# An antibody Fv against an excisionase-family DNA-binding domain

The target was an excisionase-family DNA-binding domain from Bacillota.

Target sequence: MNEDLLKELNDNIKELTGIIKKISQEVFTAKEAAEYLRIGYDTILRLTRIGQIEYVANGNNYVYKKEFLDKWLDKNRKGDIR

Starting Fv: VH: QVQLVQSGAEVKKPGASVKVSCKASGYTAGLYNINWMRQAPGQGLEWMGWINGNFNKPTYADKFQGRVTFTLDTSISTAYMELSRLRSDDTAVYYCARYPDTLGPEASAFPIWGQGTLVTVSS VL: DVVMTQSPLSLPVTLGQPASISCRSSQSVVSEEGNNYLHWYLQKPGQSPQLLIYLASNRFSGVPDRFSGSGSGTDFTLKISRVEAEDVGVYYCMQNLFPPTTFGQGTKLEIK

A model of the two together, with the target as the first chain:
């Protein structure tokens, strides 16, 4: 009986589906944007309030397009500057 | 040190428009963000919205959407707030303010305020 | 919108005595990192507001140590250990965790 193999396949499909969803995501919450940029949640709020990252106003929420996050990454892709 | 210097007091009639300027000066005069508040006589502070200076992109509080416009002239480091179709209850002191140009926790609130511009709307 | 409610709205105080101002938010203003996005301003007569306390408890540069902030979540307090004449004015709490930025109604502190 290959019941264990079917379970493993199903688990791998679920994992892959999750990964595809993340890499294809075009609209982000502040939490998701922080994870995408690999920075702190409060850091993205500060960057937004001081005008360093664009956002879309959506009621009481900050919403980020992937292109806004990618632009910030490209601008800040410098090595250590001492 | 960054300073915000606003245009002088204005007297307007109902139905008119007013344009208040806010000039950033000092050794770090970039316009990355300008927030606009107002304060009616004897009343509290009310946030009107802000403009992101890096992207020339305004955000307006719902109450003012459709009547207020925020613009920038980056060549002279000046932000503008224009309020149209003025009513007597728009009589207020209008303030611009900004966050500091740092990423530390002190950038969590705006400490830099203009001196205020009194706009009086009377018939 | 997050509603900020201050009490008292009028606060007469004797010189040299302590003062305490309360601010309550309609929802928690704690970020996912545990920081309270509640700030205190003082507007002295005829002046622009000046920042006193940021993130609930941090004194802004140049603010005397007789000013202190405390609280978390929805309930916050500004304390003045010994009121001086220069402390007269209107105190505002402000939150900016959730757009739009919102202020309390203000607490007018005056010397009786």
């Amino acid at each position: 009986m290959n019941e264990d193999l079917l379970k493993e396949l199903n688990d791998n499909i679920k994992e892959l589906t999750g990964i595809i969803k993340k890499i294809s995501q075009e609209v982000f919450t502040a939490k998701e944007a922080a994870e995408y940029l690999r920075i702190g949640y409060d850091t993205i709020l500060r960057l937004t309030r001081i005008g360093q990252i664009e956002y879309v106003a959506n009621g009481n929420n900050y919403v980020y397009k992937k292109e806004f996050l990618d632009k910030w990454l490209d601008k800040n892709r410098k090595g250590d500057i001492r | 040190q960054v300073q915000l210097v606003q245009s002088g007091a204005e007297v307007k009639k109902p139905g008119a428009s007013v344009k208040v300027s806010c000039k950033a000066s000092g050794y770090t005069a970039g316009l990355y963000n300008i927030n606009w508040m107002r304060q009616a006589p004897g009343q509290g502070l009310e946030w009107m919205g802000w403009i992101n200076g890096n992207f020339n992109k305004p955000t307006y509080a719902d109450k003012f959407q459709g009547r207020v416009t925020f613009t920038l002239d980056t060549s002279i480091s000046t932000a503008y707030m224009e309020l149209s179709r003025l009513r007597s209850d728009d009589t207020a002191v209008y303030y611009c303010a900004r966050y500091p140009d740092t990423l530390g926790p002190e950038a969590s609130a705006f400490p830099i305020w203009g001196q205020g511009t009194l706009v009086t709307v009377s018939s | 919108d997050v509603v900020m409610t201050q009490s008292p709205l009028s606060l007469p105080v004797t010189l040299g005595q302590p003062a305490s101002i309360s601010c309550r938010s309609s929802q928690s203003v704690v970020s996912e990192e545990g920081n309270n996005y509640l700030h205190w301003y003082l507007q002295k007569p005829g002046q622009s507001p000046q920042l006193l306390i940021y993130l609930a408890s941090n004194r802004f540069s140049g603010v005397p140590d007789r000013f202190s902030g405390s609280g978390s979540g929805t309930d916050f307090t500004l304390k003045i250990s010994r009121v001086e004449a220069e402390d007269v004015g209107v105190y505002y709490c402000m939150q900016n965790l959730f757009p739009p930025t919102t202020f309390g109604q203000g607490t007018k502190l005056e010397i009786k």

The site ran from a helix spanning Y41 to I50, through the G51–Y55 loop, to a patch around N60. Antibody residues are labelled heavy or light and numbered sequentially along each chain; residues without a chain label belong to the target. Structures were modelled, and each swap's effect on binding was computed rather than measured. Each mutant was compared with its parent, the best design up to that point.

## 1. Heavy F55R

Heavy F55, in CDR-H2, lay against Q52, I53 and E54. With arginine there, predicted affinity decreased sharply. The mutant could not be placed reliably on the target, so contacts offered no explanation, although losing the ring's packing was a plausible cause.

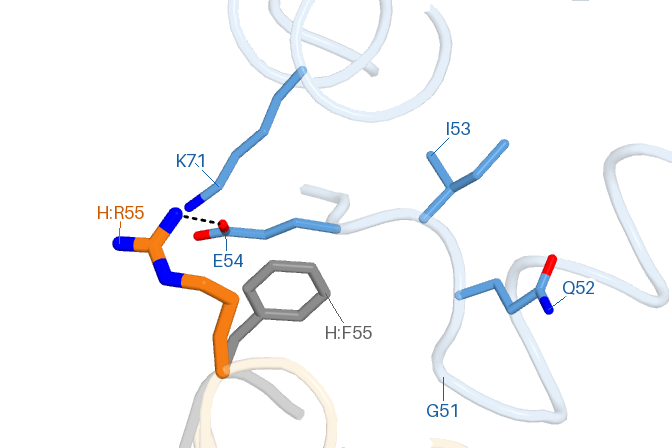
Heavy F55R near Q52, I53 and E54, with the old side chain gray, the new one orange and target residues blue. Throughout, dashed lines are the polar contacts of just the one model drawn; the text counts only contacts that most of the models share.

## 2. Heavy N52S

Heavy N52, also in CDR-H2, rested on G51. The serine mutant scored level with the parent and was not kept. Serine only grazed G51, while light N96 gained contact with R49, suggesting that the lost packing was minor or offset.

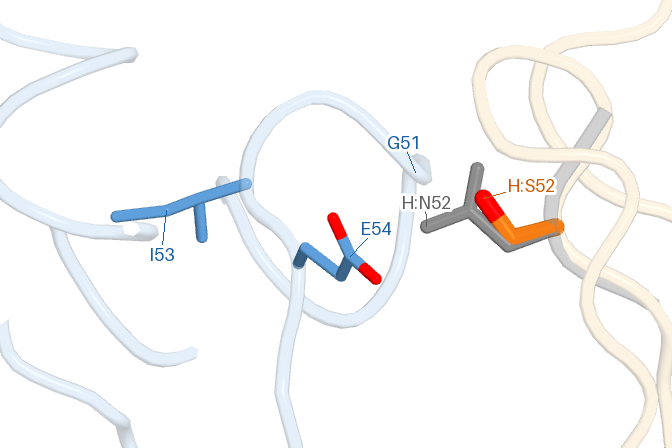
Heavy N52S beside G51, I53 and E54.

## 3. Light F98L

Light F98, in CDR-L3, scarcely reached N60. Leucine left predicted affinity essentially unchanged, and the parent stayed. Its contact was equally faint, so the ring probably contributed little. New packing of light N35 on D42 and light N96 on R49 brought no evident benefit.

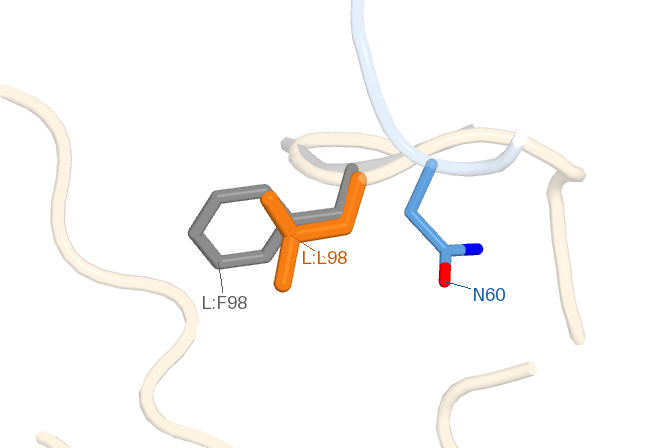
Light F98L beside N60.

## 4. Light P99L

Light P99 lay against N60, N61 and Y62, its backbone hydrogen-bonded to N60. The mutant was equivalent by the score and was set aside. Leucine kept backbone bonding to N60 and touched A57, N60 and Y62, apparently trading one adequate nonpolar fit for another.

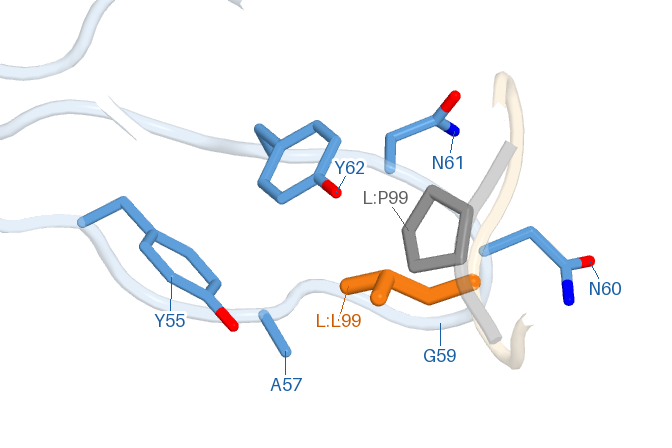
Light P99L among A57, N60, N61 and Y62.

## 5. Light E32H

Light E32, in CDR-L1, leaned on Y41. Predicted affinity held steady with histidine, and the parent was retained. Histidine touched both Y41 and K31, so a negative charge seemed unnecessary here.

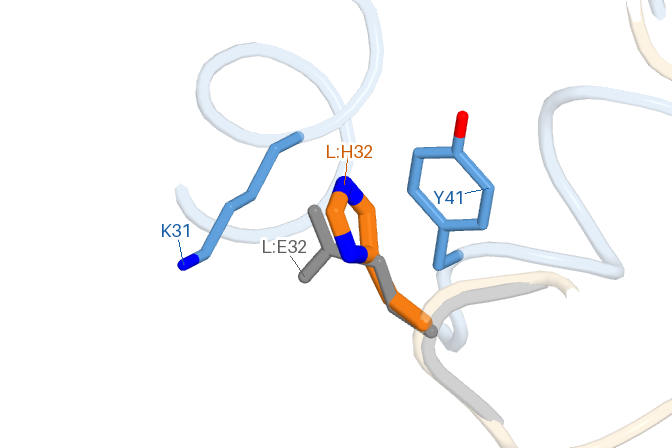
Light E32H beside K31 and Y41.

## 6. Heavy Y32P

Heavy Y32, in CDR-H1, made only glancing contact with I50, G51 and Q52. The proline mutant was superior by the score and became the parent. Proline itself merely brushed I50 and G51; heavy L103 gained packing on I50, and heavy F55 lost it on I53. Direct contacts did not explain the gain. Proline restricts the backbone and may have favored a suitable loop shape.

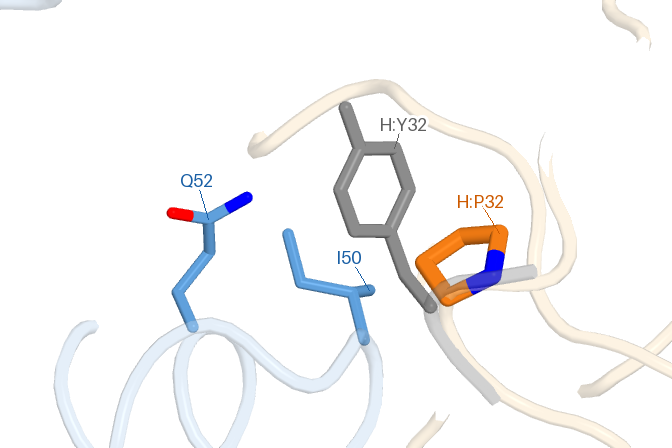
Heavy Y32P near I50 and Q52.

## 7. Heavy F55L

In the new parent, heavy F55 rested against E54. Leucine caused a large decrease in predicted affinity and was discarded. It still touched E54, but hydrogen bonds from heavy N33 to the I50 backbone and from light D1 to N60 disappeared. Hydrophobicity alone seemed insufficient; the flat ring may have helped seat the Fv.

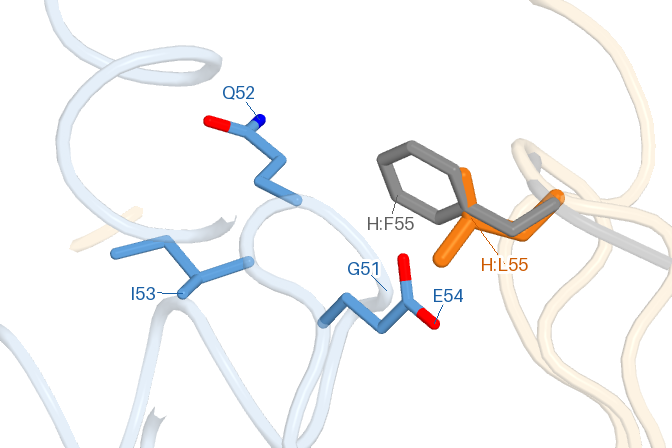
Heavy F55L beside Q52, I53 and E54.

## 8. Light S31M

Light S31, in CDR-L1, touched Y41 and hydrogen-bonded to D42. The mutant was inferior by the score and was dropped. Methionine kept the Y41 contact but lacked a hydroxyl for D42. Light E32 and light E33 also lost their hold on Y41, though the former gained a salt bridge to K31. The longer side chain probably disturbed a closely fitted polar loop.

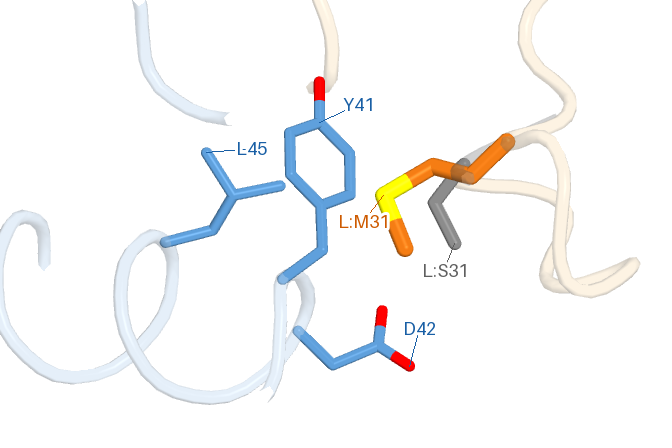
Light S31M beside Y41, D42 and L45.

## 9. Light Y37K

Light Y37, in the same loop, hydrogen-bonded to D42 and lay against D42 and R49. Predicted affinity decreased greatly with lysine, so the parent stood. Lysine formed a salt bridge with D42, but the ring's packing vanished, as did bonds from light D1 and light P99 to N60. A flexible charge apparently could not replace a rigid group that both packed and bonded.

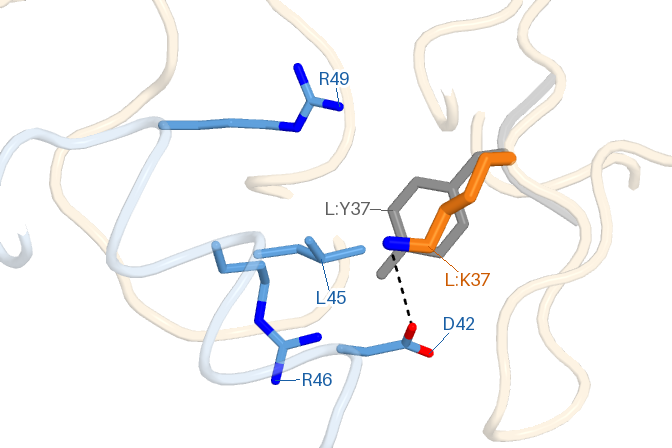
Light Y37K among D42, L45, R46 and R49.

## 10. Heavy N33W

Heavy N33, in CDR-H1, touched I50 and hydrogen-bonded to its backbone. The tryptophan mutant was far inferior by the score and was rejected. Despite its size, tryptophan found no stable contact; heavy W50 lost its packing on G51, and two light-chain bonds to N60 disappeared. The position probably had room only for a compact residue.

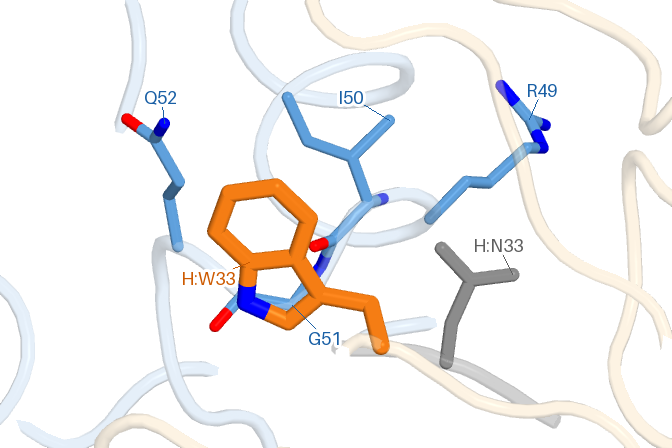
Heavy N33W near R49, I50, G51 and Q52.

## 11. Heavy P100A

Heavy P100, in CDR-H3, hardly touched I50. Alanine made no appreciable difference to predicted affinity and was not adopted. It remained just as peripheral, suggesting that this proline's rigidity was dispensable.

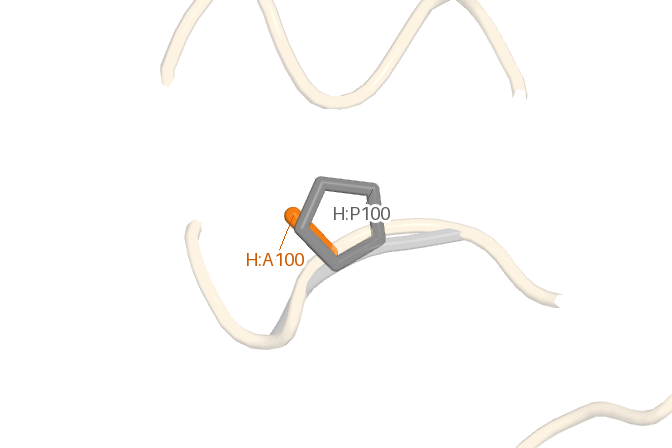
Heavy P100A, with no target residue close enough to be drawn.

## 12. Light P100R

Light P100, in CDR-L3, only skimmed N60. Predicted affinity increased with arginine, and this mutant, which also carried heavy Y32P, became the parent. Arginine hydrogen-bonded to the G59 backbone, lay against N60 and bonded to it through its own backbone. Heavy T59 gained a bond to Y55 and light F98 settled against N60, while light D1 and light P99 lost their bonds to N60. No salt bridge appeared, so reach and hydrogen bonding were likelier causes than charge pairing.

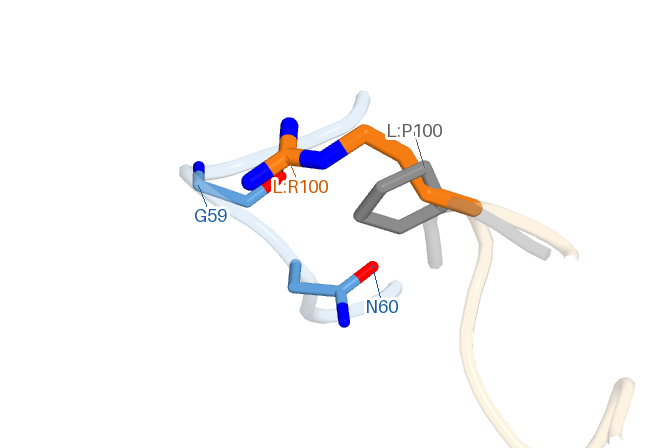
Light P100R beside G59 and N60.

## 13. Heavy L103Y

Heavy L103, in CDR-H3, covered L47 and I50, with its backbone bonded to R46. The tyrosine mutant scored on a par with the parent, which was kept. Tyrosine preserved these contacts and added Q52, while the bond from heavy T59 to Y55 was lost. Either side chain seemed able to cover this hydrophobic patch.

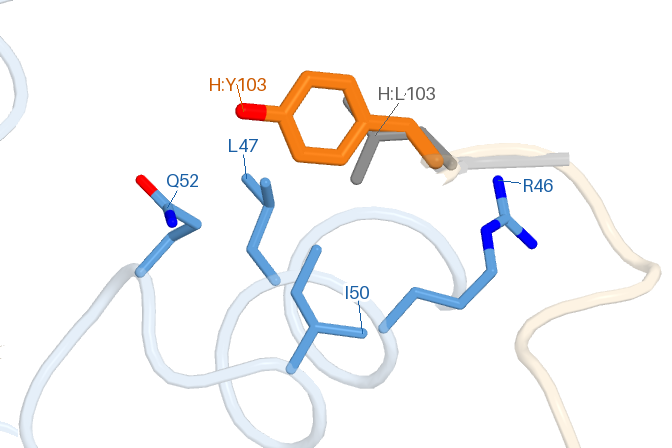
Heavy L103Y among R46, L47, I50 and Q52.

## 14. Light E33D

Light E33 touched Y41 and D42 and hydrogen-bonded to their backbones, despite sharing the charge of D42. Shortening it left predicted affinity about the same, and the swap was not carried forward. Aspartate reproduced both the bonds and the like-charge proximity, probably preserving the balance between them.

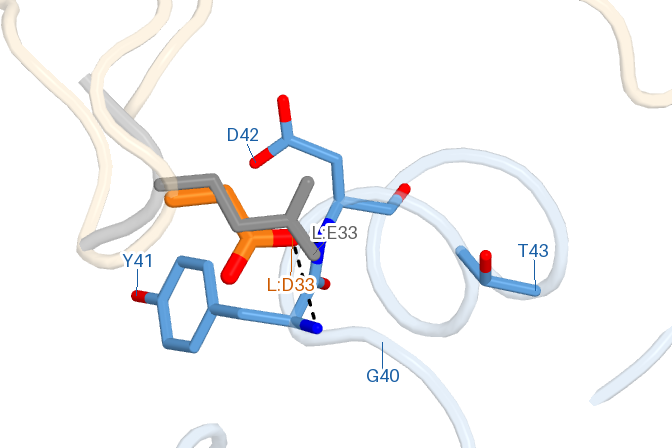
Light E33D beside G40, Y41, D42 and T43.

## 15. Light E32V

Light E32 still leaned on Y41. Valine was neither superior nor inferior by the score, and the parent remained. It touched Y41 as glutamate and histidine had, suggesting that this contact demanded little particular chemistry.

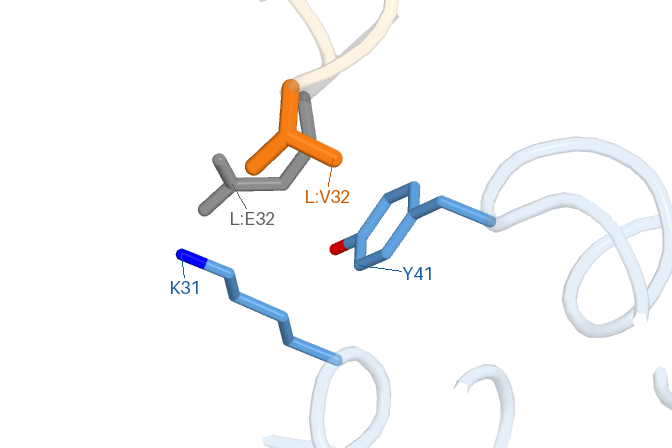
Light E32V near K31 and Y41.

## 16. Heavy F55R

Heavy F55, lying against E54, was again replaced by arginine, now in the parent carrying two swaps. Predicted affinity decreased, and phenylalanine stayed. Arginine formed a salt bridge with E54 but approached the positive K71. Heavy W50 lost packing on G51, heavy N52 switched its bond from the G51 backbone to that of T48, and light N96 lost packing on R49. Repulsion may have contributed, but the result with uncharged leucine pointed to loss of the ring as the common cause.

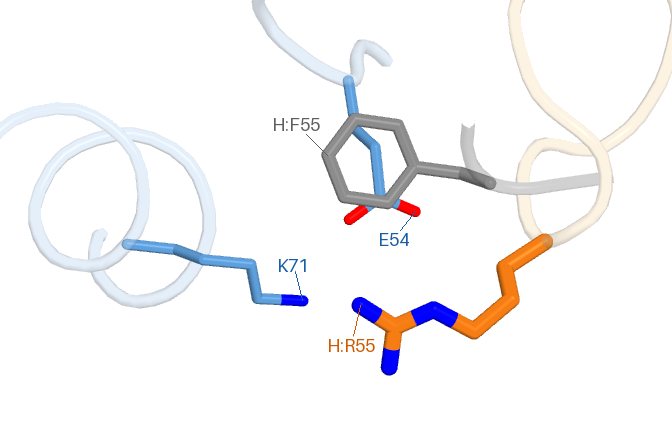
Heavy F55R near E54 and K71, with the parent laid onto the mutant's pose.

## The final design

The best design combined heavy Y32P/light P100R. It was far superior to the start by the score, and its interface was predicted with confidence.

Final Fv: VH: QVQLVQSGAEVKKPGASVKVSCKASGYTAGLPNINWMRQAPGQGLEWMGWINGNFNKPTYADKFQGRVTFTLDTSISTAYMELSRLRSDDTAVYYCARYPDTLGPEASAFPIWGQGTLVTVSS VL: DVVMTQSPLSLPVTLGQPASISCRSSQSVVSEEGNNYLHWYLQKPGQSPQLLIYLASNRFSGVPDRFSGSGSGTDFTLKISRVEAEDVGVYYCMQNLFPRTTFGQGTKLEIK

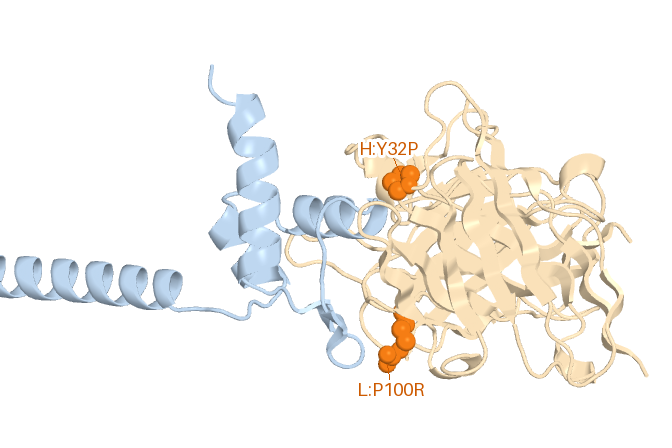
The final complex, with the target pale blue, the Fv pale orange and the side chains of heavy Y32P/light P100R as orange spheres.

## What the target wanted from a binder

Along I50–Y55, the predictions favored an aromatic ring at heavy 55 and a compact hydrogen-bonding residue at heavy 33. Proline was preferred to tyrosine at heavy 32, and either leucine or tyrosine served at heavy 103. Heavy W50, heavy Y99 and the salt bridge from heavy K57 to E54 also supported the modelled interface, but were never varied.

Around D42, the predictions favored neutral hydrogen-bond donors: a small serine at light 31 and tyrosine at light 37. Near G59 and N60, they favored the long donor arginine at light 100. Light 32, 33, 98 and 99 and heavy 52 and 100 tolerated the swaps tried.

The changes to avoid were bulk in place of the small polar residues at heavy 33 and light 31, and removal of the rings at heavy 55 and light 37, where even a new salt bridge did not preserve predicted affinity.